Changes to a minibinder against a DUF3368 domain-containing protein

The target is a DUF3368 domain-containing protein from unclassified Betaproteobacteria.

Target sequence: MAEERLVISDASPLIGLAAAHGFKLLRRLFSVVSVTPEVRGEVLADEKLPGAPQLRAALRARWIRVLRGKWPEPEFSRLGEGEASILRAVANLGGDTIVILDDEAVRREAVRLRIAVTGTLGILAVARRRSLIPAVRPHLARLVEHGFYFSQDFARELLRSVGEE

Starting minibinder sequence: MTKKEIFREKFLKSQAKSFKKAKKEAKKAIKEIKKEAKKKGISKKELKKLIDEKVDYIYDMAFLKNPPVFDDYPSAKD

All structures here are computer models, and every effect on binding is predicted from them rather than measured.

Round 1. As a result of F70L, predicted affinity holds at about its starting level. In the binder's second helix, F70 rests against the target's hydrophobic F30 and V126. Leucine lies against target R130 instead, while binder F63 picks up target T118. The new contacts may offset those lost with the ring. The starting design remains the current lead.

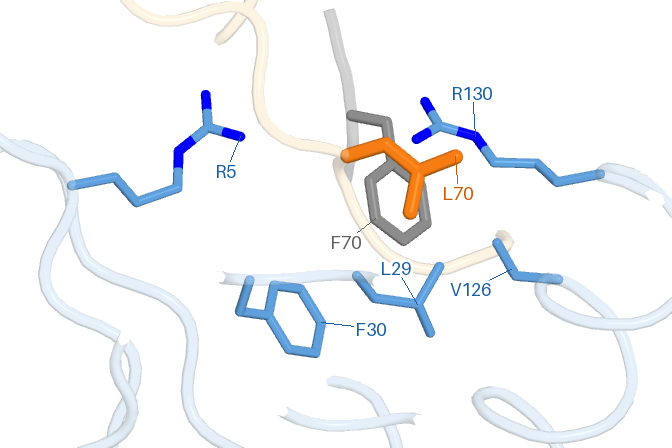
F70L is shown with the old side chain in gray, the new one in orange, and target R5, L29, F30, V126 and R130 in blue. Dashes in these pictures mark polar contacts in a single prediction; the discussion ignores those that don't recur across predictions.

Round 2. Relative to the current lead, Q15E makes the modelled interaction with the target weaker. Q15, in the binder's first helix, sits against target V111 and hydrogen-bonds to the backbone of I115 and V117. The glutamate cannot be placed reliably. It has nearly the shape of glutamine but no amide to donate a hydrogen bond, so it probably brings an unpaired charge up to the target backbone. Q15 stays.

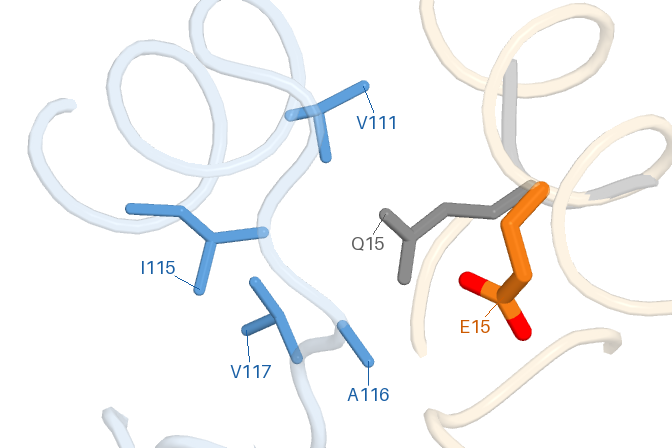
Q15E is shown near target V111, I115, A116 and V117, with the variant laid onto the earlier pose.

Round 3. F63W is expected to leave binding about as it is. In the second helix, binder F63 contacts target R107 and V117. Tryptophan keeps R107, exchanges V117 for V111 and hydrogen-bonds to target E104. The larger ring and its polar nitrogen seem to bring no net benefit, and the change is not kept.

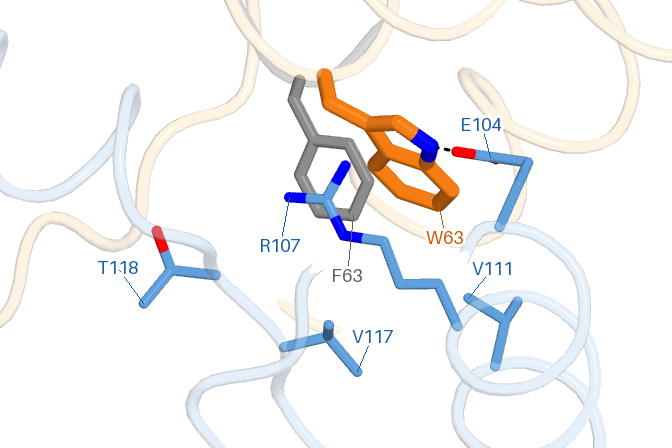
F63W is shown with target E104, R107, V111, V117 and T118.

Round 4. Given F63V, the model would expect greatly improved binding. Valine still meets target R107 and touches T118 in place of V117. Elsewhere, binder F19 reaches target R107 and binder P68 reaches target T118. Since phenylalanine and tryptophan fare alike here, a plausible reading is that both are too bulky and that a compact side chain lets neighbouring residues settle onto the target. F63V enters the current lead.

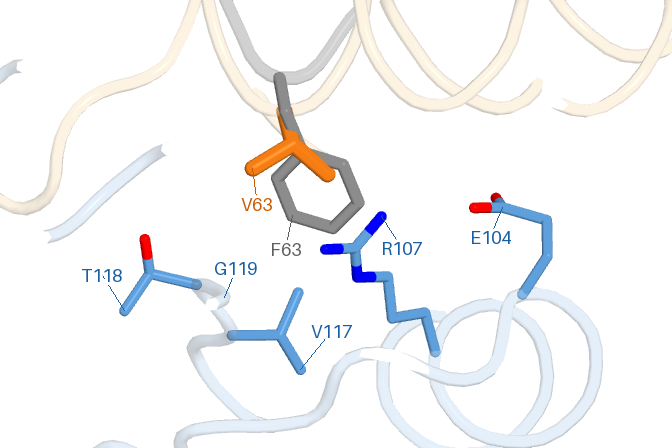
F63V is shown with target E104, R107, V117, T118 and G119.

Round 5. As a result of A16E, computed affinity stays about level. Binder A16, in the first helix, only grazes target V111, whereas glutamate lies along target R114 and forms a salt bridge with it. A charge pair at the surface may gain little more than it costs in displaced water, which could account for the result. The current lead keeps A16.

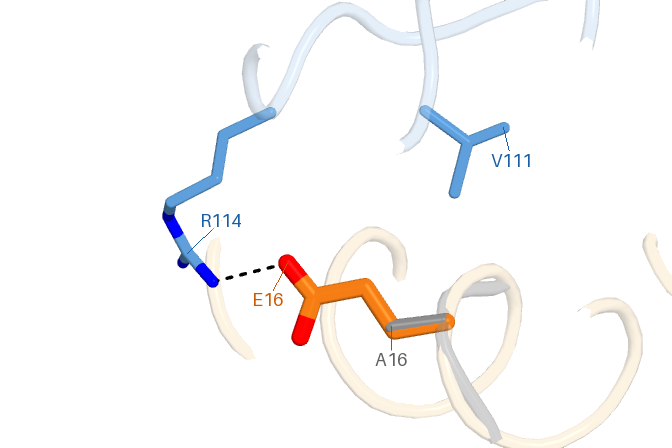
A16E is shown with target V111 and R114.

Round 6. Relative to the current lead, F11Y makes the predicted interaction neither stronger nor weaker. Either ring at this first-helix position covers target A116, and tyrosine adds a hydrogen bond to the backbone of target V117. The shared ring contact appears to matter more than the hydroxyl. F11 is retained.

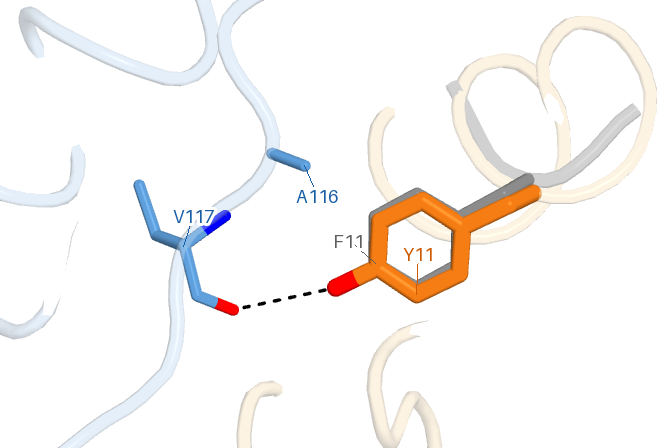
F11Y is shown with target A116 and V117.

Round 7. D56K is expected to improve binding. Binder D56, in the second helix, makes only marginal contact with target E104, another acid. Lysine lays its long side chain against target Y149, and binder K4 gains a hydrogen bond to the backbone of target E3. Both the added packing and relief of charge repulsion may contribute. The change is carried forward.

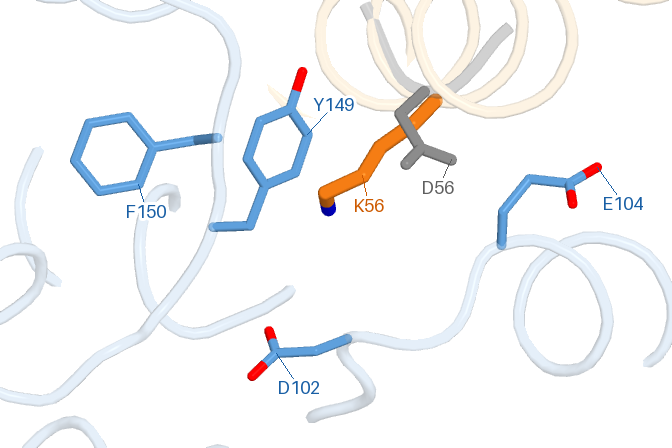
D56K is shown with target D102, E104, Y149 and F150.

Round 8. Given D60I, the model would expect sharply diminished binding. In the second helix, binder D60 forms a salt bridge with target R107 and touches F154. Isoleucine keeps F154 and, along with binder L64, reaches target L121, but the salt bridge is gone. Binder K56 also loses target Y149, and binder Y57 loses target D153. The charge pair likely positions this stretch of helix in a way that extra hydrophobic contact cannot replace. D60 stays.

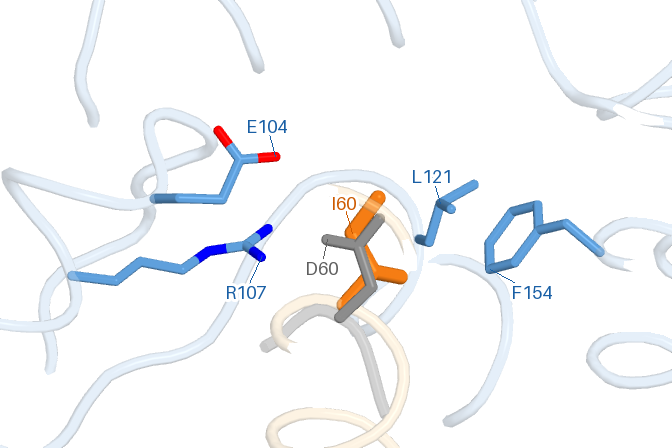
D60I is shown with target E104, R107, L121 and F154.

Round 9. As a result of P74I, predicted affinity increases. P74, near the binder's C-terminus, has no consistent partner on the target. Isoleucine nestles against target F30 and R130, and its backbone hydrogen-bonds to target R5. Binder L64, P67 and P68 gain contacts with target E157, A125 and R129, respectively, while binder V63 and P68 leave target T118 and binder K4 releases target E3. Replacing proline may both free the backbone and supply a useful hydrophobic side chain. This variant becomes the current lead.

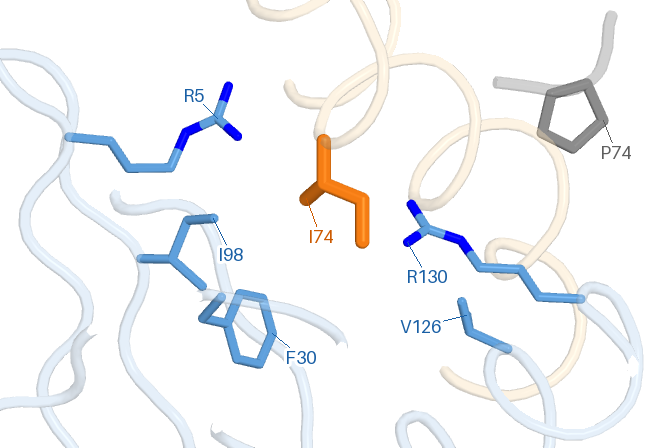
P74I is shown near target R5, F30, I98, V126 and R130, with the old binder laid onto the new pose.

Round 10. Relative to the current lead, K4R, A16E and P67Y together make the modelled interaction stronger. In the first helix, binder K4 has no lasting contact, whereas R4 forms a salt bridge with target D96, despite lying near the like-charged target R5. Binder E16 again pairs with target R114. In the second helix, P67 touches only target A125, but tyrosine spreads across A125, V126, R129 and V162 and hydrogen-bonds to the backbone of S161. Binder D71 and D72 engage target R129 as binder P68 leaves it. The tyrosine's broad fit is suggestive, and A16E alone is neutral in round 5, but no single change can be credited. All three are carried forward.

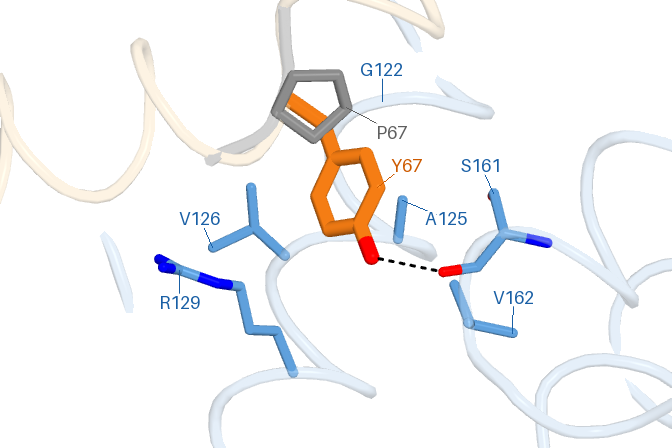
P67Y is shown with target G122, A125, V126, R129, S161 and V162.

Round 11. E16L is expected to leave binding essentially unchanged. Leucine gives up the salt bridge to target R114 but still lies against that residue, presumably along its nonpolar stem. As in round 5, the charge pair seems dispensable. The current lead keeps E16.

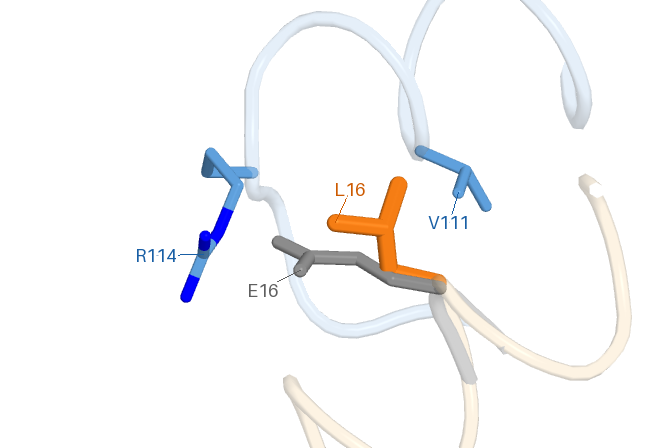
E16L is shown with target V111 and R114.

Round 12. Given E16S, the model would expect much poorer binding. Glutamate pairs with target R114, while the serine variant yields no trustworthy placement. Contacts do not explain the drop, since alanine and leucine also lack the salt bridge and are tolerated. Alanine, leucine and glutamate all favor helices more than serine does, so a less stable first helix is one possible cause. The change is dropped.

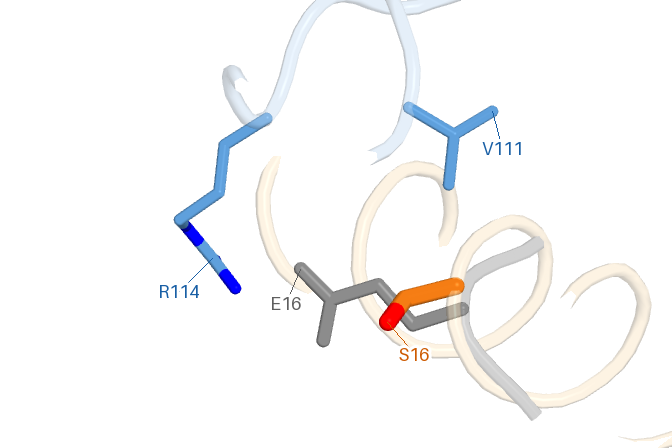
E16S is shown near target V111 and R114, with the variant laid onto the earlier pose.

Round 13. As a result of E16A, K56Q and I74T, computed affinity decreases. The binder shifts on the target, and alanine loses the link to target R114. K56's packing and backbone hydrogen bond with target Y149 give way to a glutamine contact with target R130. Threonine keeps neither of I74's partners, target R5 and F30. Binder Y67 also loses target V162, and binder S75 loses its hydrogen bond to target R130. Earlier rounds point toward positions 56 and 74 more than 16, but the effects cannot be separated here. None of these changes is kept.

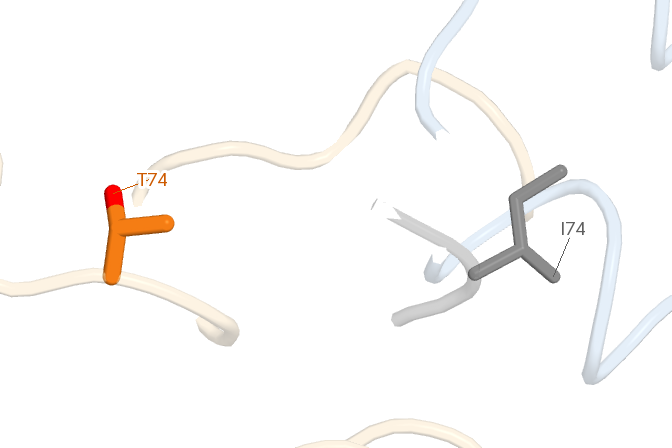
I74T is shown with the old binder laid onto the new pose and no target residue close enough to draw.

Round 14. Relative to the current lead, Y57D, F70E and D71E make the predicted interaction far weaker. All lie in the second helix, where Y57 contacts target D153 and F154, F70 contacts target F30, I98 and T118, and D71 forms salt bridges with target R129 and R130. The variant docks differently: D57 pairs with target R5, E70 merely brushes target E104 and R108, and E71 hydrogen-bonds to target S151 near the like-charged D153. Putting acids where rings cover largely nonpolar surface probably disfavors the original arrangement, though no change is isolated. The current lead stands.

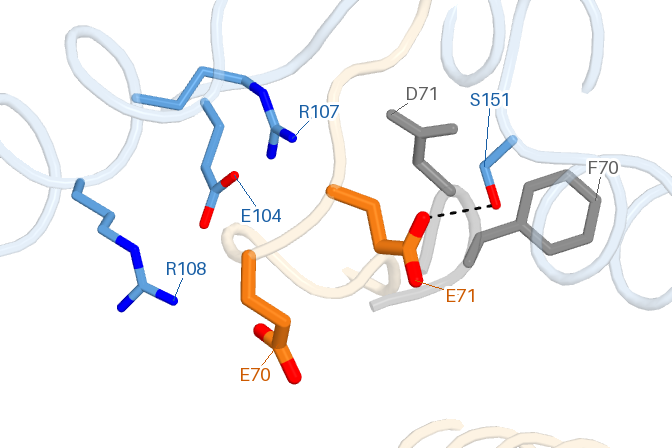
D71E and F70E are shown near target E104, R107, R108 and S151, with the old binder laid onto the new pose.

Round 15. D72E is expected to leave binding much as it is. Binder D72, late in the second helix, forms a salt bridge with target R129, whereas the longer glutamate hardly meets it. That pair appears to contribute little, and D72 is retained.

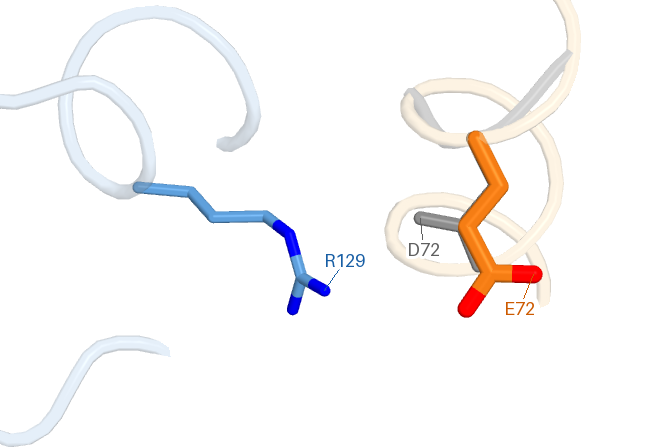
D72E is shown with target R129.

The best design overall is the lead from round 10. It carries K4R, A16E, D56K, F63V, P67Y and P74I, has a confidently modelled interface, and is predicted to bind far better than the starting design.

Final sequence: MTKREIFREKFLKSQEKSFKKAKKEAKKAIKEIKKEAKKKGISKKELKKLIDEKVKYIYDMAVLKNYPVFDDYISAKD

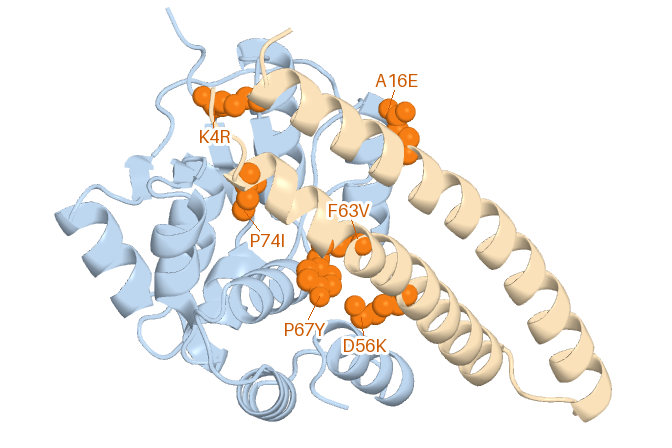
The final complex is shown with the target in pale blue, the binder in pale orange, and the side chains that differ from the start as orange spheres.

On the binder's first helix, the predictions favor a neutral amide at Q15, bonded to the backbone of target I115 and V117. Around it, binder F11, L12 and F19 cover the target surface near V111 and A116, while binder R4 and R8 pair with target D96 and binder E9 with target R114. Position 16 accepts the helix formers alanine, glutamate and leucine.

On the second helix, they favor a small hydrophobic residue at 63 and an acid at 60, both facing target R107, along with lysine at 56 against target Y149 and isoleucine at 74 against target F30. Binder Y57, M61 and L64 surround target F154, binder Y67 covers the patch around target V126, and binder F70 meets target F30 and I98. Support for the rings at 57 and 67 comes only from combined changes, and leucine is tolerated at 70 in the starting design.

The predictions disfavor glutamate at 15, serine at 16, bulky rings at 63, trading the acid at 60 for a hydrophobic residue, and the combination that puts acids at 57 and 70. An extra hydrogen bond or surface salt bridge alone brings little predicted gain, whereas every improvement comes with new side-chain packing against the target.